# Editing an antibody against a HicB family antitoxin

The target is a type II toxin-antitoxin system HicB family antitoxin from Chloroflexota, or possibly one domain of it.

Target sequence: MDRIIYSIEESILDGTYQAYCPELIITSFGDTSDEAKESLRREIGSYLEDCEELGVLDDVLIEAGFYDNDEVWMSSLVTPPKEPKITII

Starting antibody Fv: VH: EVQLVQSGAEVKKPGSSVKVSCKASGYSFSRSRISWVRQAPGQGLEWMGEIYISYGFTYYAQKFQGRVTITADESTSTAYMELSSLRSEDTAVYYCARASPYERGALAYWGQGTLVTVSS VL: NFMLTQPHSVSESPGKTVTISCTRSSGDILRNLVQWYQQRPGSAPTTVIYRGNFRPSGVPDRFSGSIDSSSNSASLTISGLKTEDEADYYCQSNDELGLIRVFGGGTKLTVL

Modelled complex:
Amino acid sequence: MDRIIYSIEESILDGTYQAYCPELIITSFGDTSDEAKESLRREIGSYLEDCEELGVLDDVLIEAGFYDNDEVWMSSLVTPPKEPKITII
Amino acid sequence: EVQLVQSGAEVKKPGSSVKVSCKASGYSFSRSRISWVRQAPGQGLEWMGEIYISYGFTYYAQKFQGRVTITADESTSTAYMELSSLRSEDTAVYYCARASPYERGALAYWGQGTLVTVSS
Amino acid sequence: NFMLTQPHSVSESPGKTVTISCTRSSGDILRNLVQWYQQRPGSAPTTVIYRGNFRPSGVPDRFSGSIDSSSNSASLTISGLKTEDEADYYCQSNDELGLIRVFGGGTKLTVL
Repeated sequence: MDRIIYSIEESILDGTYQAYCPELIITSFGDTSDEAKESLRREIGSYLEDCEELGVLDDVLIEAGFYDNDEVWMSSLVTPPKEPKITII
Repeated sequence: EVQLVQSGAEVKKPGSSVKVSCKASGYSFSRSRISWVRQAPGQGLEWMGEIYISYGFTYYAQKFQGRVTITADESTSTAYMELSSLRSEDTAVYYCARASPYERGALAYWGQGTLVTVSS
Repeated sequence: NFMLTQPHSVSESPGKTVTISCTRSSGDILRNLVQWYQQRPGSAPTTVIYRGNFRPSGVPDRFSGSIDSSSNSASLTISGLKTEDEADYYCQSNDELGLIRVFGGGTKLTVL
């Protein structure tokens, strides 16, 4: 599986932490920031494995705004006011 | 294969509450994200809230915050929407809808709708 | 929060092409991609476009979606109009955290 660097948006909602990947429209929650982000990594990993088994992984990543820089798939959706969280799967 | 079957139509008086059920079949309920969407007669679609069942987390549209409660019972694969302090303006068809696990972003599976009529 | 604005109605003749617009009031439409739903009278909505321009299996290729970032808007285009396309059409998008879904006001398409 190729390495992927994606953005993470985080929030706190009534004591629950959210981690959100806007490129793939995947949301996870946890009791701590780290738990929410780890749950997000697992869900993204599972989704991308499904895409790879279907033979559509590269197409899904390109359509979601990622580009291949010869080492990893990079997100193109970084916004200047908030630093994206980058996670290698 | 995926099916959402909602409870039947209800007639309610102002000030009361209604609880609509949405039974899921043919798919893993615990991994579901289920939205509730209503439509008043002759009007558009209005999102009310969504439950992330595996996380036990719900988020509500601000308009309904404090009046709506969305829950799920994993043992029966059933989601519920309860709306309290009913008014005539709450007369609508209420839909449950499941987010697509593959076509990310879409509400891909919809229940048949439940008409709730609020009249004095 | 934000609003999605659609025309109230559009009409066109069979065989022609119609475009329905959906303008997002705030937040970048490219970061919060648009779904399109078709609703026939008495029925639940069905998805015709997701994430701006993808078609679910079974949706005819005469349905297409596009995004215009300069006007912060999405469009649903239906070519080769058929009388069966007469329906209400809703766009839908999410807030920046993906927690809230917002529907446009809906567009009634009449095929004359």

All structures and binding effects here are predictions that only experiments could confirm.

## The edges of the interface

The first design makes the light-chain edit E96M (numbering runs sequentially along each chain), and predicted binding is essentially unchanged. Glutamate and methionine both only graze target Y20 from this CDR-L3 position. A salt bridge between light-chain R31 and target E9 disappears at no evident net cost. The starting antibody remains the baseline, the best design so far.

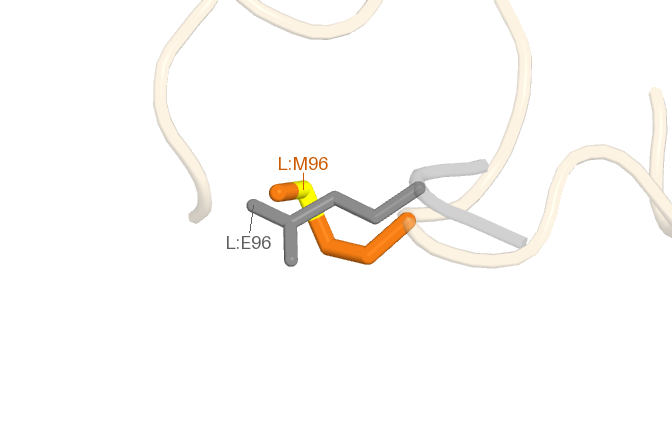
Light-chain E96M, with the old side chain gray and the new one orange; target residues, blue in close-ups, are too distant to appear here. Here and below, any dashes link polar atoms that lie close in one sampled model; only those that persist from model to model count as bonds in the text.

Heavy-chain R33E, in CDR-H1, is computed to be favorable and joins the baseline. Arginine only brushes target I25, glutamate makes no lasting contact, and heavy-chain Y55 loses a hydrogen bond to target S39. The contacts do not explain this gain.

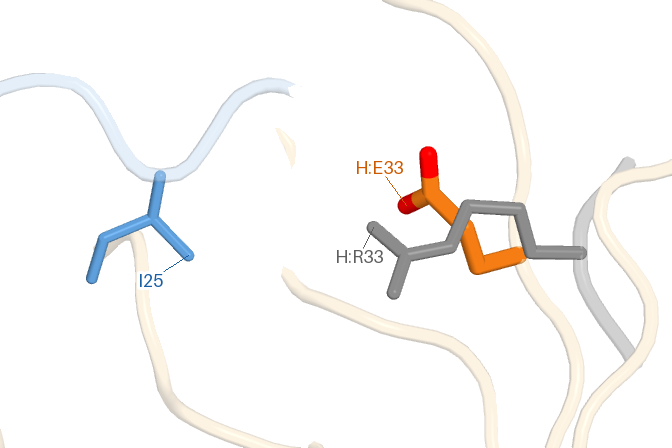
Heavy-chain R33E with target I25.

## The target's strands

Pairing heavy-chain Y52H with light-chain L97N gives a predicted loss, and neither is kept. Histidine in CDR-H2 still rests against target T27 and F29. Asparagine preserves the backbone hydrogen bond to target Q18 but lacks leucine's packing against target S11. Meanwhile, heavy-chain Y55 trades its packing on target S28 and hydrogen bond to E43 for contacts with G30 and D31. That shift may outweigh a new salt bridge from heavy-chain R31 to target D50, though either edit could be responsible.

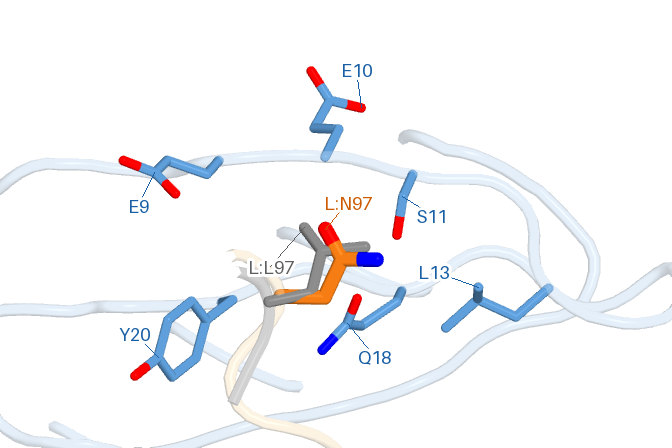
Light-chain L97N with target S11, Q18 and their neighbors.

Heavy-chain Y102V with light-chain E96L and L97G comes out computationally neutral, so the baseline stands. In CDR-H3, valine gives up tyrosine's packing against target L54 and only skims V56 and E63. Light-chain L96 hardly reaches the target. Glycine loses the contact with target S11 but keeps the bond to Q18, which needs only the antibody's backbone.

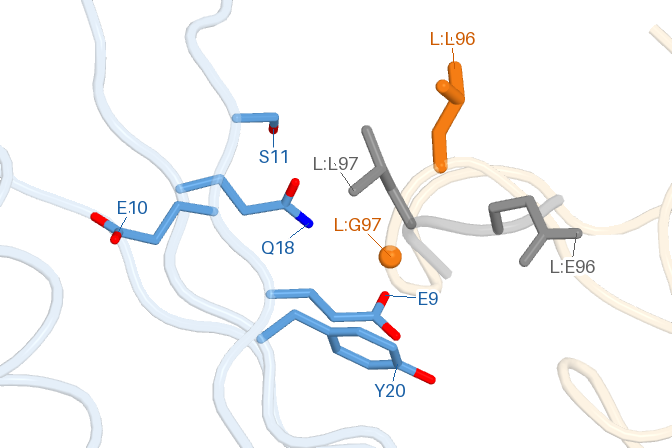
Light-chain L97G and E96L near target S11, Q18 and Y20.

## The helical surface and adjoining strands

Heavy-chain F29I and P101M together leave predicted binding about level and are not retained. Position 29 has no stable target contact with either residue. At 101, proline only grazes target Y47, whereas methionine lies against Y47, D50, C51 and L54 and forms a backbone hydrogen bond to Y47. Packing lost between heavy-chain R104 and target L24, and between light-chain R51 and target I25, may offset this.

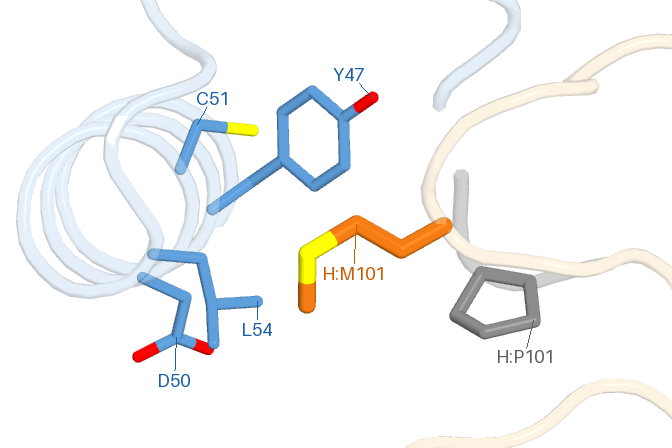
Heavy-chain P101M with target Y47, D50, C51 and L54.

Combining heavy-chain Y55L with light-chain F54K and E96V brings a large predicted loss, and the design is dropped. It has no reliable modelled pose, so only the old contacts offer clues. Heavy-chain Y55 covers target S28, F29 and E43 and hydrogen-bonds to E43, which a leucine side chain cannot do. Light-chain F54, in CDR-L2, leans on target E63, while light-chain E96 is peripheral. Removing either aromatic ring could be the problem.

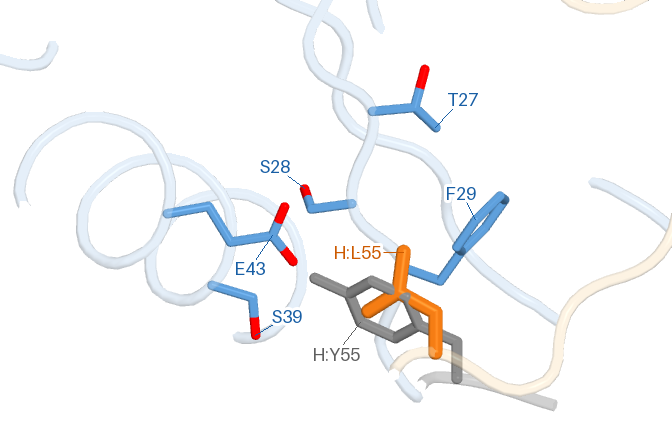
Heavy-chain Y55L, overlaid on the baseline pose, with target S28, F29, S39 and E43.

Heavy-chain R104Y plus light-chain F54L and L97F is computed to be strongly unfavorable and is discarded. No convincing complex emerges. In the baseline, the arginine hydrogen-bonds to the backbone of target L24 and I25 and lies against both, as well as Y47. Tyrosine probably cannot reproduce that arrangement of donors. The light-chain edits also alter residues touching target E63 and S11, so the cause stays uncertain.

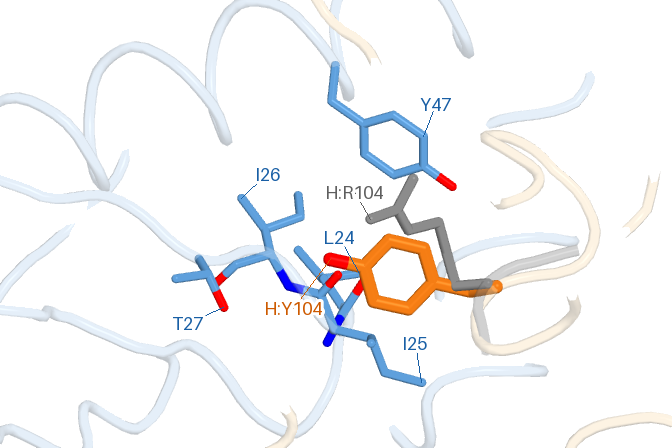
Heavy-chain R104Y, overlaid on the baseline pose, with target L24, I25 and Y47.

On its own, heavy-chain P101L makes little predicted difference, and the baseline holds. Leucine adds packing against target Y47, D50 and C51 and a backbone hydrogen bond to Y47, plausibly because it has the amide hydrogen that proline lacks. Heavy-chain R31 also gains a salt bridge to target D50, while heavy-chain R104 stops packing against target L24. Extra contacts do not guarantee a better prediction.

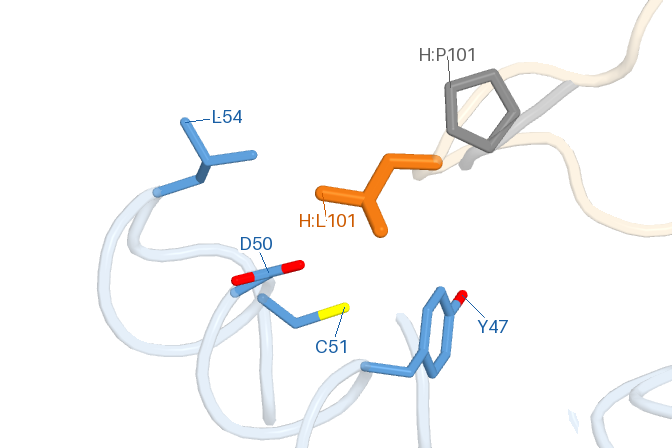
Heavy-chain P101L with target Y47, D50, C51 and L54.

With heavy-chain Y52W and Y55W and light-chain G98L, the result is a large predicted loss, and nothing carries forward. The antibody cannot be placed with confidence. The original tyrosines lie along target T27 to F29, and the glycine just reaches target Y20. Every edit adds bulk, so crowding is plausible, as is a cost from losing the hydrogen bond to target E43.

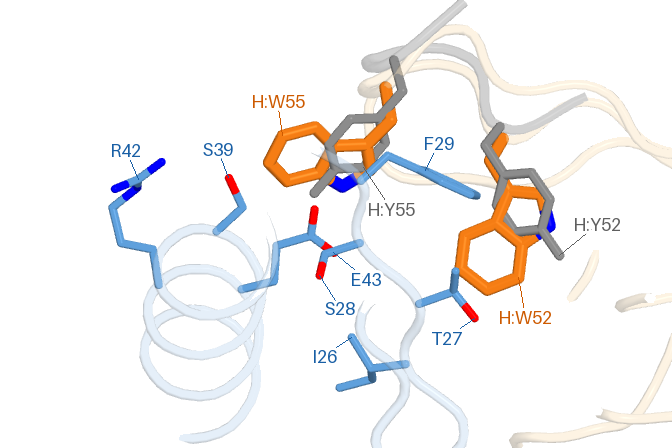
Heavy-chain Y52W and Y55W, overlaid on the baseline pose, with target T27, S28, F29 and E43.

## CDR-H3 and CDR-L3

Heavy-chain P101L and Y102V with light-chain E96L yield a predicted gain and become the baseline. Heavy-chain L101 bonds through its backbone to target Y47 and covers Y47, D50, C51 and L54. Valine relinquishes target L54, and light-chain L96 stays peripheral. Heavy-chain R31 pairs with target D50, and heavy-chain Y55 settles against target S39.

Each edit has already appeared in a neutral design, so the combination seems to matter. Perhaps the smaller valine leaves room for its neighboring leucine on this largely hydrophobic patch.

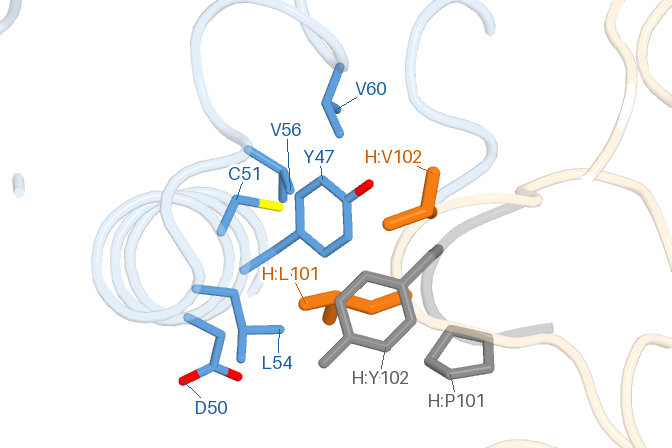
Heavy-chain P101L and Y102V with target Y47, D50, C51, L54 and V56.

Light-chain N94Q and L97G are computed to be favorable, and both enter the baseline. The longer glutamine just reaches target I25, where asparagine has no steady contact. Glycine sheds the packing against target S11 and retains the backbone bond to Q18. These small differences do not explain the gain, although glycine's flexibility may help the loop settle.

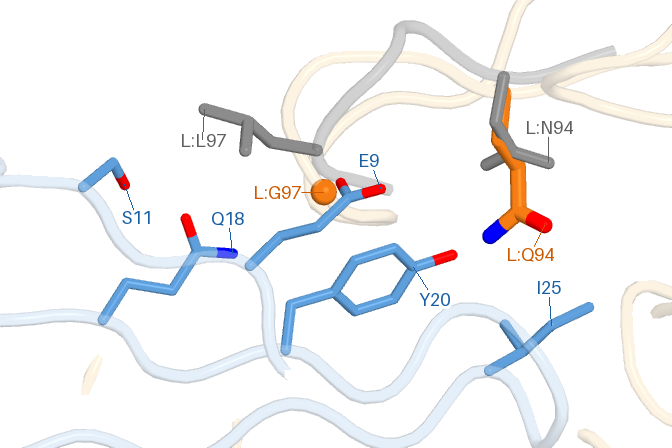
Light-chain L97G and N94Q with target S11, Q18, Y20 and I25.

## Around target E43, Y47 and Q18

Heavy-chain S54K is neutral in the prediction and is not adopted. Serine in CDR-H2 only brushes target E43, while lysine forms a salt bridge with it. The cost of stripping water from the charges may cancel their attraction.

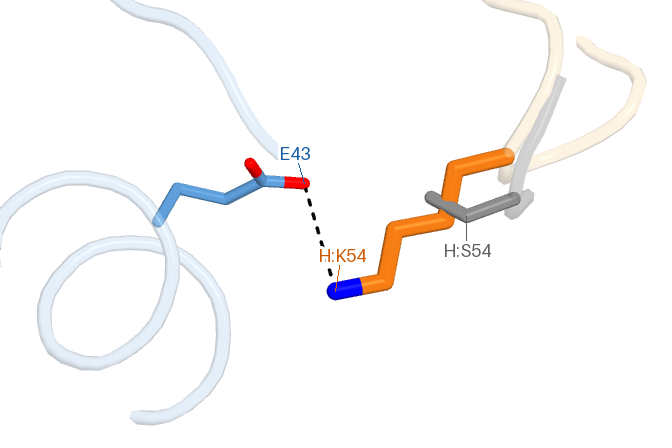
Heavy-chain S54K with target E43.

Heavy-chain E103P with the light-chain reversal G97L produces a predicted loss, leaving the baseline in place. Leucine regains target S11. Proline lightly touches target Y47, V60 and E63, where glutamate has no stable contact. Heavy-chain V102 now meets target Y47, C51 and L54, but heavy-chain L101 loses its bond to target Y47 and its packing against Y47 and D50. Proline may be reshaping CDR-H3, though this design does not isolate it.

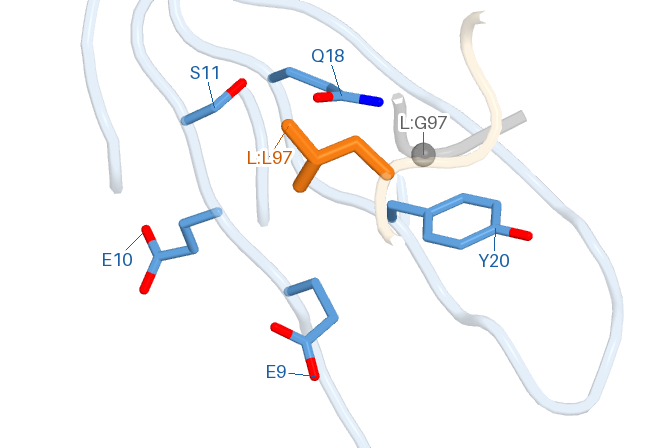
Light-chain G97L with target S11, Q18 and Y20.

Heavy-chain S54I and light-chain L99D are computed to be strongly unfavorable, and both are set aside. There is no dependable pose to inspect. The serine has little contact to lose, but the leucine nestles against target L13, Q18 and F29. Putting a charge into that mostly nonpolar site is the likelier cause.

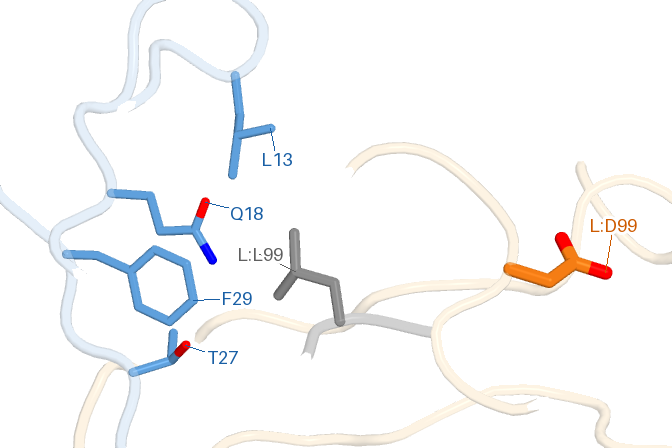
Light-chain L99D, overlaid on the baseline pose, with target L13, Q18, T27 and F29.

Heavy-chain L101G with light-chain F54G and L99P gives a large predicted loss and is not kept. The complex again cannot be modelled reliably. The edits replace side chains that rest on separate target patches: Y47, D50 and L54; E63; and L13, Q18 and F29. Lost packing and altered loop flexibility could both contribute.

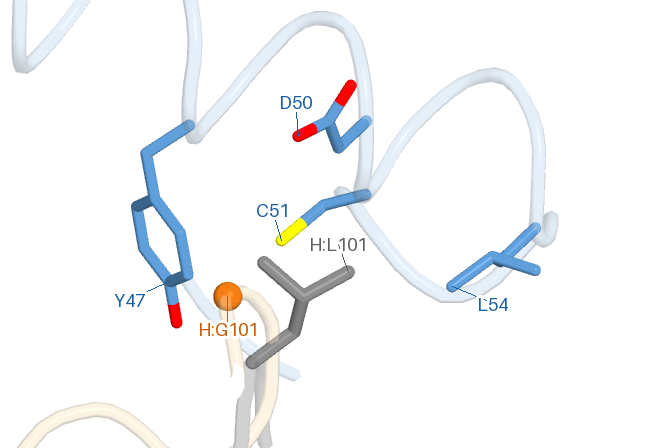
Heavy-chain L101G with target Y47, D50, C51 and L54.

## The whole interface

The best design carries heavy-chain R33E, P101L and Y102V and light-chain N94Q, E96L and L97G. It shows a large predicted gain over the start, with a confidently modelled interface.

Final sequence: VH: EVQLVQSGAEVKKPGSSVKVSCKASGYSFSRSEISWVRQAPGQGLEWMGEIYISYGFTYYAQKFQGRVTITADESTSTAYMELSSLRSEDTAVYYCARASLVERGALAYWGQGTLVTVSS VL: NFMLTQPHSVSESPGKTVTISCTRSSGDILRNLVQWYQQRPGSAPTTVIYRGNFRPSGVPDRFSGSIDSSSNSASLTISGLKTEDEADYYCQSQDLGGLIRVFGGGTKLTVL

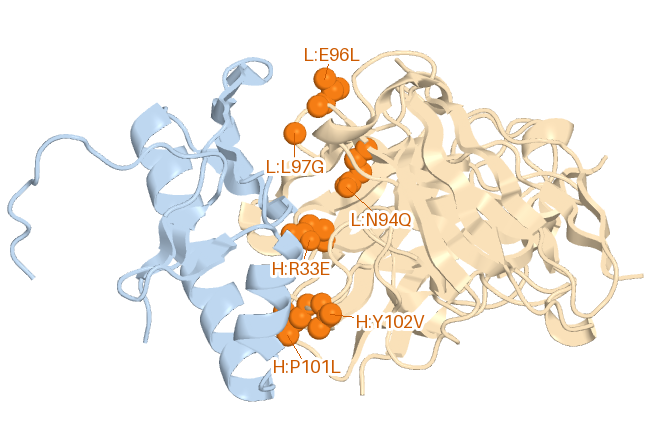
The final complex, with the target pale blue, the antibody pale orange and side chains that differ from the start as orange spheres.

Along the target's strands, the predictions favor tyrosines at heavy-chain 52 and 55, the latter bonding to target E43, and leucine at light-chain 99 against target L13 and F29. They also favor keeping heavy-chain R104 on the backbone of target L24 and I25, and light-chain F54 against target E63. These preferences are inferred from combined edits.

On the helical surface, they favor leucine at heavy-chain 101 beside a small valine at 102, in a design where heavy-chain R31 pairs with target D50. Glycine suffices at light-chain 97 for the backbone bond to target Q18. Glutamate is preferred to arginine at heavy-chain 33, despite making no steady contact.

The predictions argue against combinations that strip or enlarge the contacting aromatics, replace heavy-chain R104, put charge or proline at light-chain 99, or pull heavy-chain L101 away from target Y47.